Client: The target is a DUF2849 domain-containing protein from Alphaproteobacteria.

Target sequence: MNDVTEDCSEYVVTANEVLSGDTVFRAADDEWVRGIDAAAVLKCEDTGFVALGEAQKDEHANIVMGAYLVEVSREGGAIRPVHIRERIRALGPTVRADLARAAQGFSTSEVVDQ

Starting antibody Fv, with heavy (HC) and light (LC) chains each numbered sequentially: VH: QVQLQESGPGLVAPSQSLSITCTVSGFSLTSHAVNWVRQPPGKGLEWLGMILSSGRTFYNSALKSRLSISKDNSKSQVFLKMNSLHTDDTARYYCARTYKFSMGYWGQGTTLTVSS VL: DIVLTQSPASLSASVGETVTITCRASGNIGHNLAWYQQKQGKSPQLLVYSADILRDGVPSRFSGSGSGTQYSLKINSLQPEDFGSYYCQHHYGFSYTFGGGTKLEIK

In silico complex, binder last:
Amino acid sequence: MNDVTEDCSEYVVTANEVLSGDTVFRAADDEWVRGIDAAAVLKCEDTGFVALGEAQKDEHANIVMGAYLVEVSREGGAIRPVHIRERIRALGPTVRADLARAAQGFSTSEVVDQ
Amino acid sequence: QVQLQESGPGLVAPSQSLSITCTVSGFSLTSHAVNWVRQPPGKGLEWLGMILSSGRTFYNSALKSRLSISKDNSKSQVFLKMNSLHTDDTARYYCARTYKFSMGYWGQGTTLTVSS
Amino acid sequence: DIVLTQSPASLSASVGETVTITCRASGNIGHNLAWYQQKQGKSPQLLVYSADILRDGVPSRFSGSGSGTQYSLKINSLQPEDFGSYYCQHHYGFSYTFGGGTKLEIK
Repeated sequence: MNDVTEDCSEYVVTANEVLSGDTVFRAADDEWVRGIDAAAVLKCEDTGFVALGEAQKDEHANIVMGAYLVEVSREGGAIRPVHIRERIRALGPTVRADLARAAQGFSTSEVVDQ
Repeated sequence: QVQLQESGPGLVAPSQSLSITCTVSGFSLTSHAVNWVRQPPGKGLEWLGMILSSGRTFYNSALKSRLSISKDNSKSQVFLKMNSLHTDDTARYYCARTYKFSMGYWGQGTTLTVSS
Repeated sequence: DIVLTQSPASLSASVGETVTITCRASGNIGHNLAWYQQKQGKSPQLLVYSADILRDGVPSRFSGSGSGTQYSLKINSLQPEDFGSYYCQHHYGFSYTFGGGTKLEIK
């Protein structure tokens, strides 16, 4: 019986693919994906720290570079970075955010076509 | 409100062991990691190690053979043990809670002097 | 192990000036970098996390930038209370390392 729930932030691991320079995210199967909505969401600090350290092993294998944690929230079921700079990095600055805005009640977010 | 307070012996002899206690309040050790950092007089900060909420530990590789970090969640205490003290271990010792994977909340520190 | 090299080691500047402190990492650490301020006789305080995110409550004259191996902390329009030491710190590879520090003296 644990009736007291500790609030904790949610995270994803992001990096840049070495060969393309593209923004990528770590999925649940330890693969790298280009869409943030396919990323594994890591709950709380311990899970985030451990997942980041495992992802950094792929930096040693020269698959990705600059792996780090990005705080995210759920917006209508979609995974969205909390900080605007990271939101732009994940989704891009361009248009066609109308569906996401209508579903989420937020101002513009944009899907990057890769 | 998040608070951390270090307490230790103040003065110890070379070759002895150190034990410092970090008593925390305003958060649970089951939800946040705690780091240990030291600062010799007039010098910079040196990370010693951390204990995650799960109890998993990580250490500064240069000091790992002499360090042990443990905790008692029910007493809200984190413990730093350091063996084989040298005069170079004279420093102010801090505990700090993580915030966004950085050290966001710090104790006031406690001074250890390794006697000469 | 990643080594952080801060420069300059010390810096003097006047109130109202803009200063930049740099931190170079020996390997790519991405955005896994923080900046701390430590005033004389006080505990360090977190200013910037994730390389460029300002902690709530920190004055907007502080800003962090950089990624990869090169990072900067910029302080616009220096105030008398900005006197003290500044440290960068990474969290890469299951470890933390601090830079050597920069002492900022206000003229």

Consultant: All structures and binding effects here are model predictions, not experimental findings.

Client: Does the variant with LC Asn32Met and LC Asp52Glu bind more strongly or more weakly?

Consultant: More weakly, by prediction. In CDR-L1, Met32 lies against target Leu52 and Tyr68 but lacks the asparagine's hydrogen bond to the target's Ala67 backbone. In CDR-L2, Glu52 gives up the salt bridge to target Arg85. LC His31 gains a hydrogen bond to Arg85, while LC Tyr92 loses target Glu59. Either replacement could be responsible, and neither is kept.

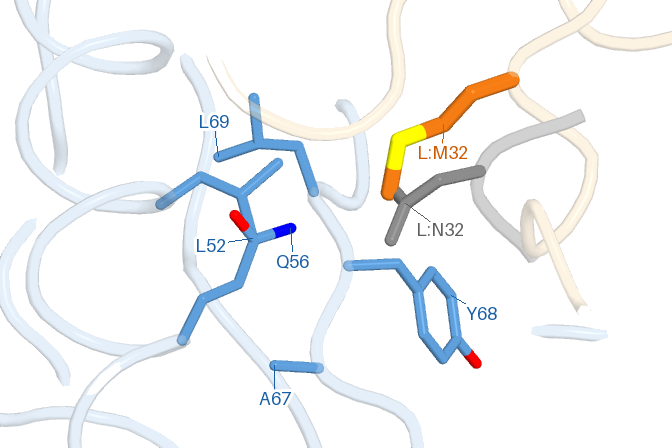
LC Asn32Met near target Leu52, Ala67 and Tyr68, with the old side chain gray, the new one orange and target residues blue. Dashes in these pictures mark polar contacts in a single prediction; only those that persist from model to model count as bonds in the text.

Client: How does HC Tyr99Asp change affinity?

Consultant: It is predicted to raise it. The CDR-H3 tyrosine only grazes target Glu45. Aspartate puts a like charge near that glutamate, and HC Thr98 loses its hydrogen bond to it, so the contacts don't explain the gain. This variant becomes the current lead.

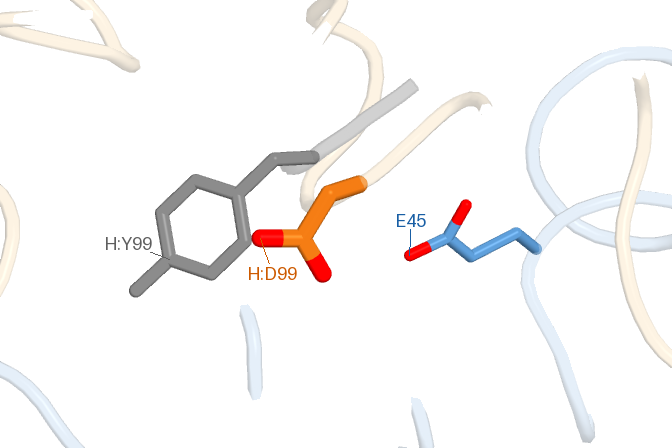
HC Tyr99Asp beside target Glu45.

Client: Is LC Phe94Leu an upgrade or a downgrade for binding?

Consultant: A large predicted downgrade. The CDR-L3 phenylalanine spreads over Phe49, Val50, Gly53 and Glu54 on a target helix, whereas leucine reaches only Phe49. The binder shifts, and although HC Leu52 meets Phe49, HC Phe58 leaves it and HC Ser53 loses its backbone hydrogen bond to target Asp46. A broad ring seems to help seat the antibody, so phenylalanine stays.

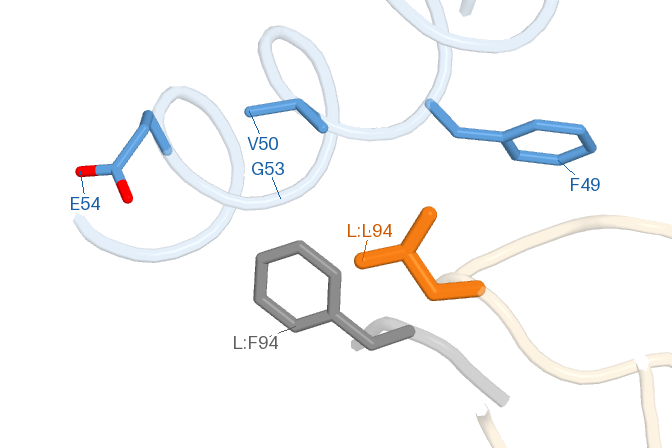
LC Phe94Leu with target Phe49, Val50, Gly53 and Glu54.

Client: With LC His31Arg, is the complex more or less stable?

Consultant: More stable, as modelled. Histidine rests on target Tyr68, and the longer arginine keeps that contact while extending to target Arg85. The extra packing may outweigh the repulsion between the positive charges. Arg31 joins the current lead.

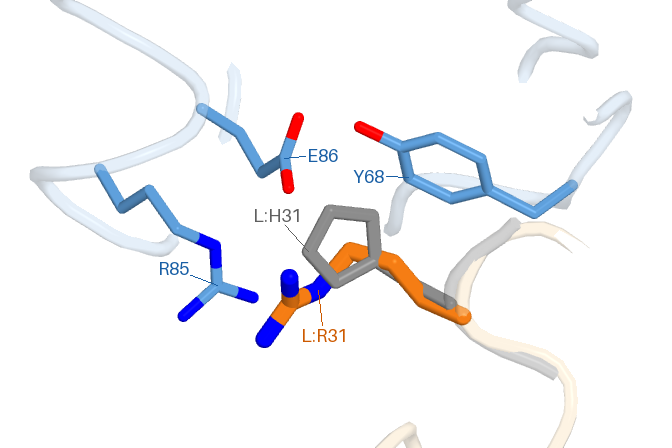
LC His31Arg with target Tyr68, Arg85 and Glu86.

Client: Does the LC Gly30Asp variant lose affinity?

Consultant: Yes, a large loss is predicted. This CDR-L1 glycine just brushes target Gly66 and Tyr68. Aspartate brings a negative charge close to target Glu59, and LC Arg31, Asn32 and Tyr92 lose their packing on target Arg85, Tyr68 and Glu59, respectively. Repulsion and added bulk may both unsettle the loop. Glycine remains.

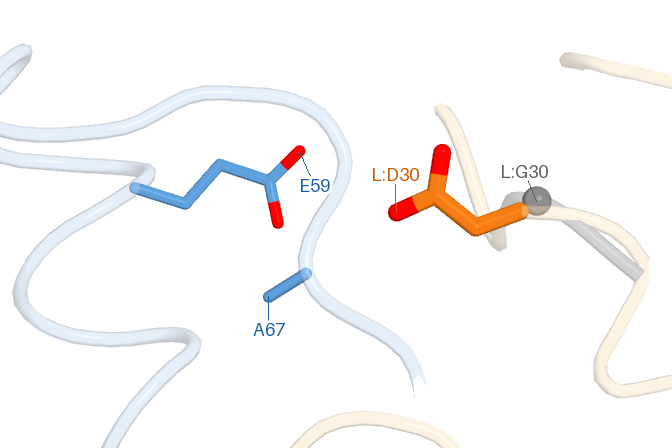
LC Gly30Asp near target Glu59 and Ala67, with the old binder laid onto the new pose.

Client: Is binding enhanced by LC Tyr92Leu?

Consultant: No, predicted binding is greatly diminished. The CDR-L3 tyrosine lies against target Gln56 and Glu59 and hydrogen-bonds to the latter. Leucine keeps only the Gln56 contact. It is shorter and has no polar tip, so losing Glu59 is the likely cost, and the current lead stands.

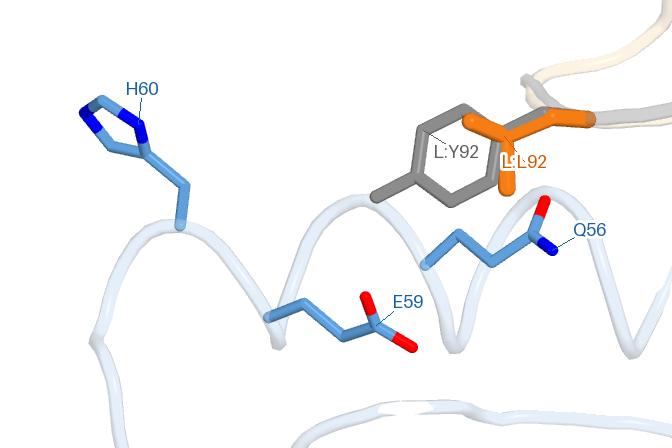
LC Tyr92Leu with target Gln56, Glu59 and His60.

Client: Which word fits binding with LC Phe94Val, stronger or weaker?

Consultant: Weaker, and by a wide predicted margin. Of the helical patch under the ring, valine touches only target Phe49. The binder moves again: HC Thr98 meets target Glu45, but HC Phe58 leaves Phe49, LC Arg31 leaves target Arg85, and LC Gly93 loses its backbone hydrogen bond to target Gln56. Like leucine, valine appears too small and is not kept.

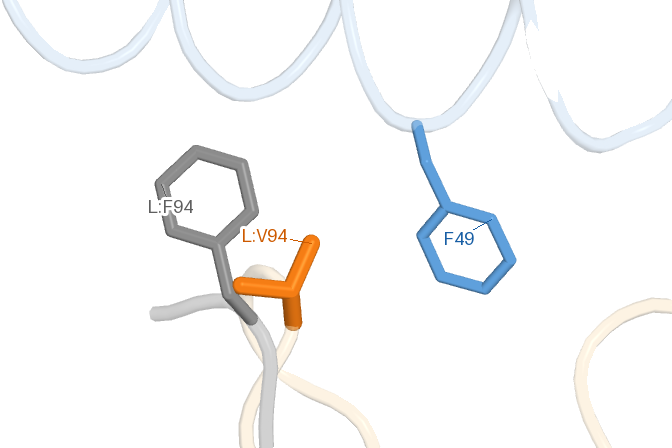
LC Phe94Val at target Phe49, with the old binder laid onto the new pose.

Client: What do LC Phe94Trp and LC Ser95Thr together do to affinity?

Consultant: They raise it in the predictions. Tryptophan covers the phenylalanine's patch, extends to target Lys57 and adds hydrogen bonding to the backbone at target Phe49 and Val50. LC His91 also settles against Phe49. Thr95, like the serine, hardly contacts Phe49. The larger ring with its NH donor is the plausible cause, though the pairing leaves that unproven. Both enter the current lead.

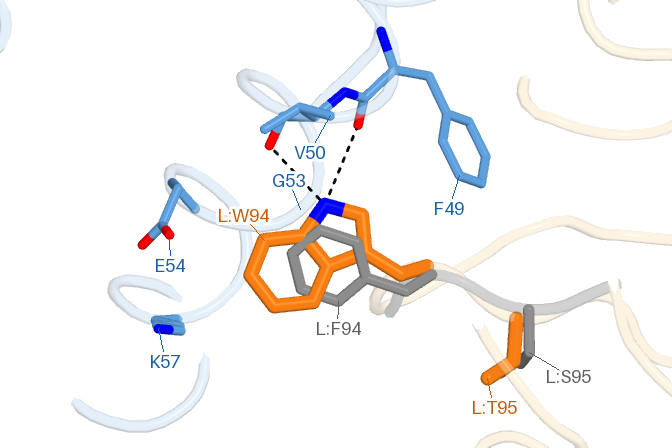
LC Phe94Trp and Ser95Thr with target Phe49, Val50, Gly53, Glu54 and Lys57.

Client: For binding, is HC Phe101Val with LC Tyr96Glu a step up or down?

Consultant: A long step down, by prediction. The CDR-H3 phenylalanine contacts target Tyr11, Glu45, Phe49 and Leu69, and valine retains only Tyr11 and Leu69. In CDR-L3, Glu96 still touches Phe49, but with a charged side chain in place of a ring. HC Lys100 gains packing on target Glu71, while LC His91 leaves Phe49. Stripping aromatic cover from Phe49 probably hurts, though the blame can't be divided. Both are dropped.

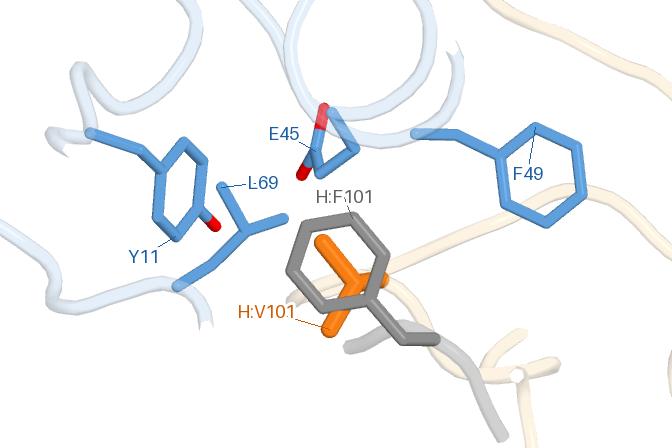
HC Phe101Val with target Tyr11, Glu45, Phe49 and Leu69.

Client: Would LC Asn32Tyr make the complex more or less stable?

Consultant: Much less stable, as computed. Tyrosine keeps target Tyr68, reaches target Leu52 and trades the backbone hydrogen bond at target Ala67 for one at Leu69. LC Tyr92 also stops packing against target Glu59. The compact amide seems to fit this spot better than a bulky ring, so Asn32 stays.

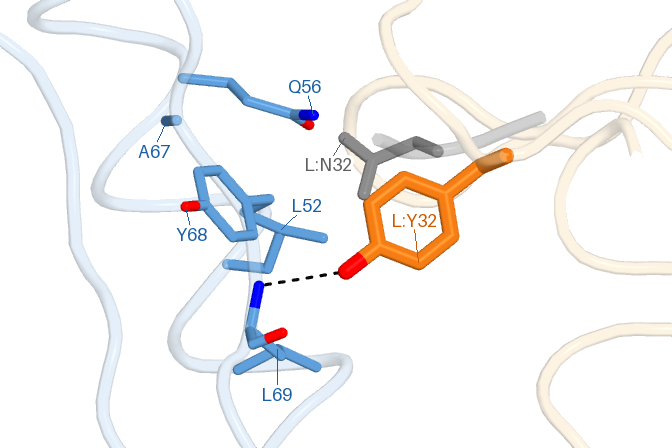
LC Asn32Tyr with target Leu52, Ala67, Tyr68 and Leu69.

Client: Does LC Gly93Val cost affinity?

Consultant: No, predicted affinity is preserved. The backbone hydrogen bond to target Gln56 survives, and valine adds contact with Gln56 and target Lys57. LC Tyr92 gains a hydrogen bond to the Gln56 backbone but loses packing on target Glu59. These changes may cancel, and the current lead keeps glycine.

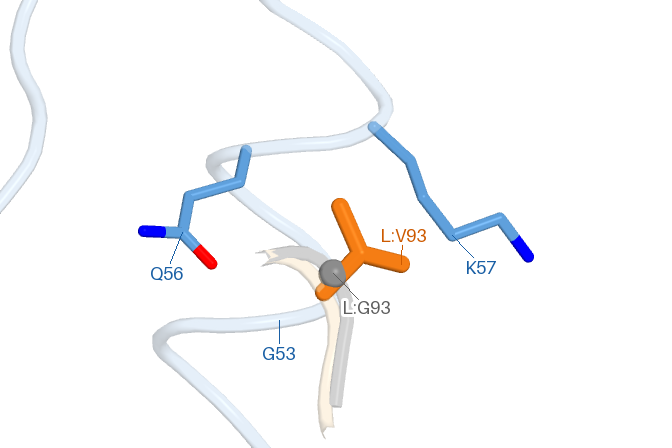
LC Gly93Val with target Gly53, Gln56 and Lys57.

Client: Does LC Tyr96Trp enhance binding?

Consultant: No, it is expected to diminish it sharply. Either ring rests on target Phe49, and HC Leu52 now joins in. However, LC His91 loses Phe49, and LC Trp94 loses both its packing and its hydrogen bond at target Val50. The bigger ring probably crowds its neighbors, so Tyr96 is retained.

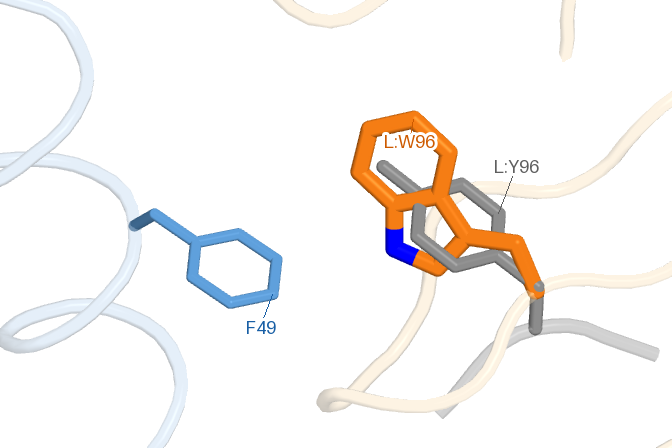
LC Tyr96Trp against target Phe49.

Client: Is binding stronger or weaker with LC Asn32Gln and LC Trp94Phe?

Consultant: Far weaker in the predictions. Glutamine stays on target Tyr68 but misses the Ala67 backbone hydrogen bond. Phenylalanine touches only target Phe49 and Gly53, without the tryptophan's hydrogen bonding. LC Arg31 leaves Tyr68 and LC His91 leaves Phe49, though HC Ser54 gains a backbone hydrogen bond to target Asp46. Both sites may contribute to the loss, and neither replacement is kept.

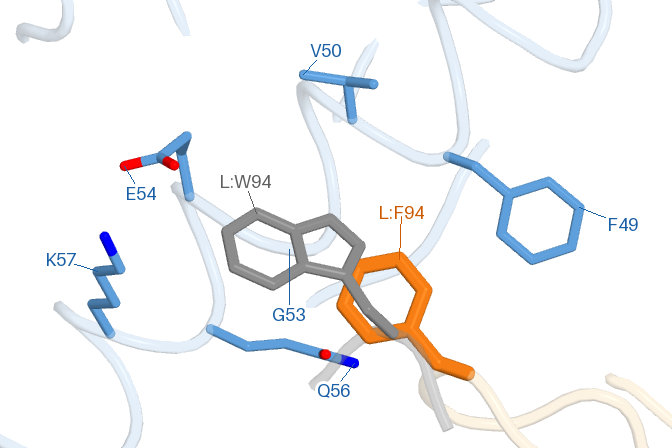
LC Trp94Phe with target Phe49, Val50, Gly53, Glu54 and Lys57.

Client: How do LC Ile53Asp and LC Trp94Leu change affinity?

Consultant: They lower predicted affinity steeply. The CDR-L2 isoleucine leans on target His83, while aspartate only skims it and Arg85. Leucine keeps target Phe49, Val50 and Gly53 but loses Glu54, Lys57 and the hydrogen bonding, and LC His91 again leaves Phe49. This fits the earlier trouble with leucine, though Asp53 may share the blame. The current lead holds.

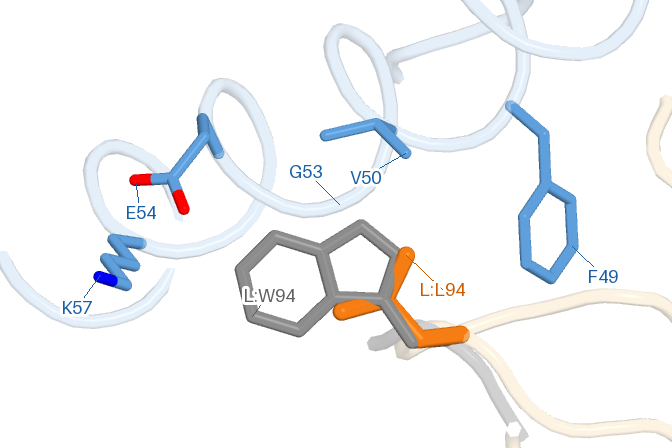
LC Trp94Leu with target Phe49, Val50, Gly53, Glu54 and Lys57.

Client: Is HC Ser54Asn an upgrade or a downgrade?

Consultant: Neither; it is a sideways move in predicted binding. In the current lead this CDR-H2 serine only grazes target Asp46, and asparagine finds no lasting contact. There seems to be little at stake here, and serine stays.

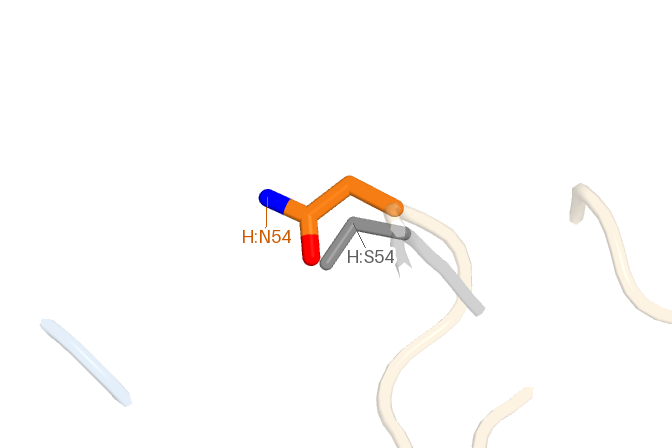
HC Ser54Asn, with no target residue close enough to be drawn.

Client: If LC Asp52Thr goes in, is the complex more or less stable?

Consultant: About equally stable, as modelled. The salt bridge to target Arg85 becomes a hydrogen bond from threonine, suggesting that a short polar partner is enough without the charge. The current lead keeps aspartate.

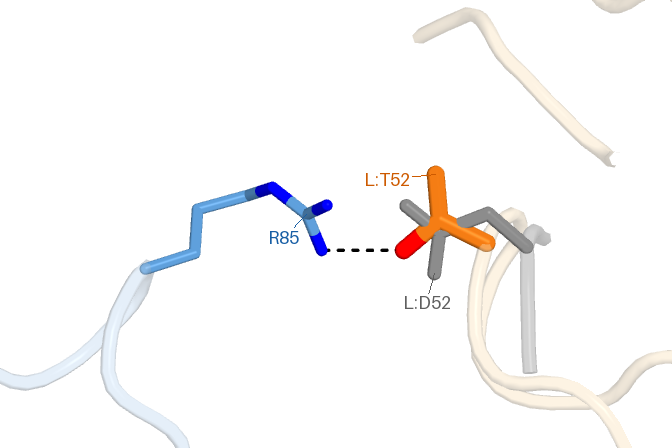
LC Asp52Thr with target Arg85.

Client: Does the LC Tyr92Lys variant lose affinity?

Consultant: No, affinity is predicted to hold. Lysine still lies along target Gln56 and replaces the hydrogen bond to target Glu59 with a salt bridge. Set beside leucine, this suggests that a polar link to Glu59 matters more than the ring. With no gain, tyrosine stays.

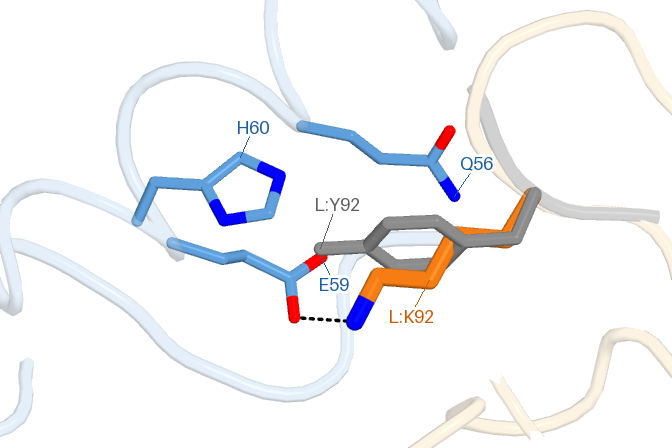
LC Tyr92Lys with target Gln56, Glu59 and His60.

Client: Which design comes out best overall?

Consultant: The current lead, carrying HC Tyr99Asp and LC His31Arg, Phe94Trp and Ser95Thr. It is predicted to bind far better than the start, with a confidently modelled interface.

Final sequences: VH: QVQLQESGPGLVAPSQSLSITCTVSGFSLTSHAVNWVRQPPGKGLEWLGMILSSGRTFYNSALKSRLSISKDNSKSQVFLKMNSLHTDDTARYYCARTDKFSMGYWGQGTTLTVSS VL: DIVLTQSPASLSASVGETVTITCRASGNIGRNLAWYQQKQGKSPQLLVYSADILRDGVPSRFSGSGSGTQYSLKINSLQPEDFGSYYCQHHYGWTYTFGGGTKLEIK

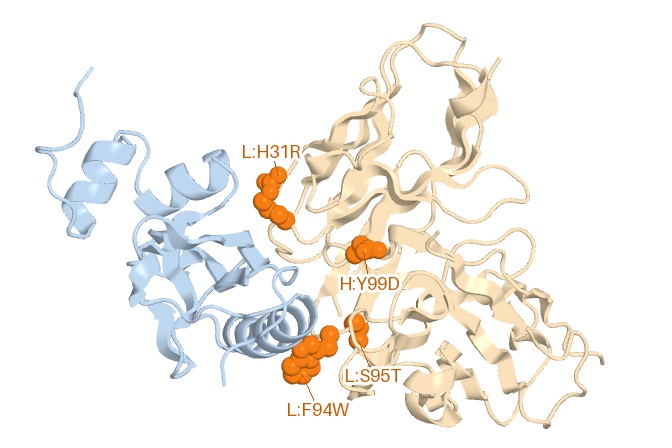
The whole final complex, with the target pale blue, the binder pale orange and side chains that differ from the start as orange spheres.

Client: What does this target want from a binder?

Consultant: The predictions favor aromatic cover around target Phe49: a broad ring at LC 94, with tryptophan in the best design, alongside LC Tyr96, LC His91, HC Phe58 and HC Phe101. They also favor a long side chain with a polar tip at LC 92 for target Glu59, asparagine at LC 32 for the target's Ala67 backbone, arginine at LC 31 across target Tyr68 and Arg85, and a short polar residue at LC 52 for Arg85. HC Ser53 and Lys100 hold target Asp46 and Glu71, though neither is varied. Aspartate is favored at HC 99 for unclear reasons, while HC 54 and LC 93 tolerate the replacements tried.

The predictions argue against smaller aliphatic side chains at LC 94, leucine at LC 92, bulkier residues at LC 32 or LC 96, and aspartate at LC 30, close to target Glu59.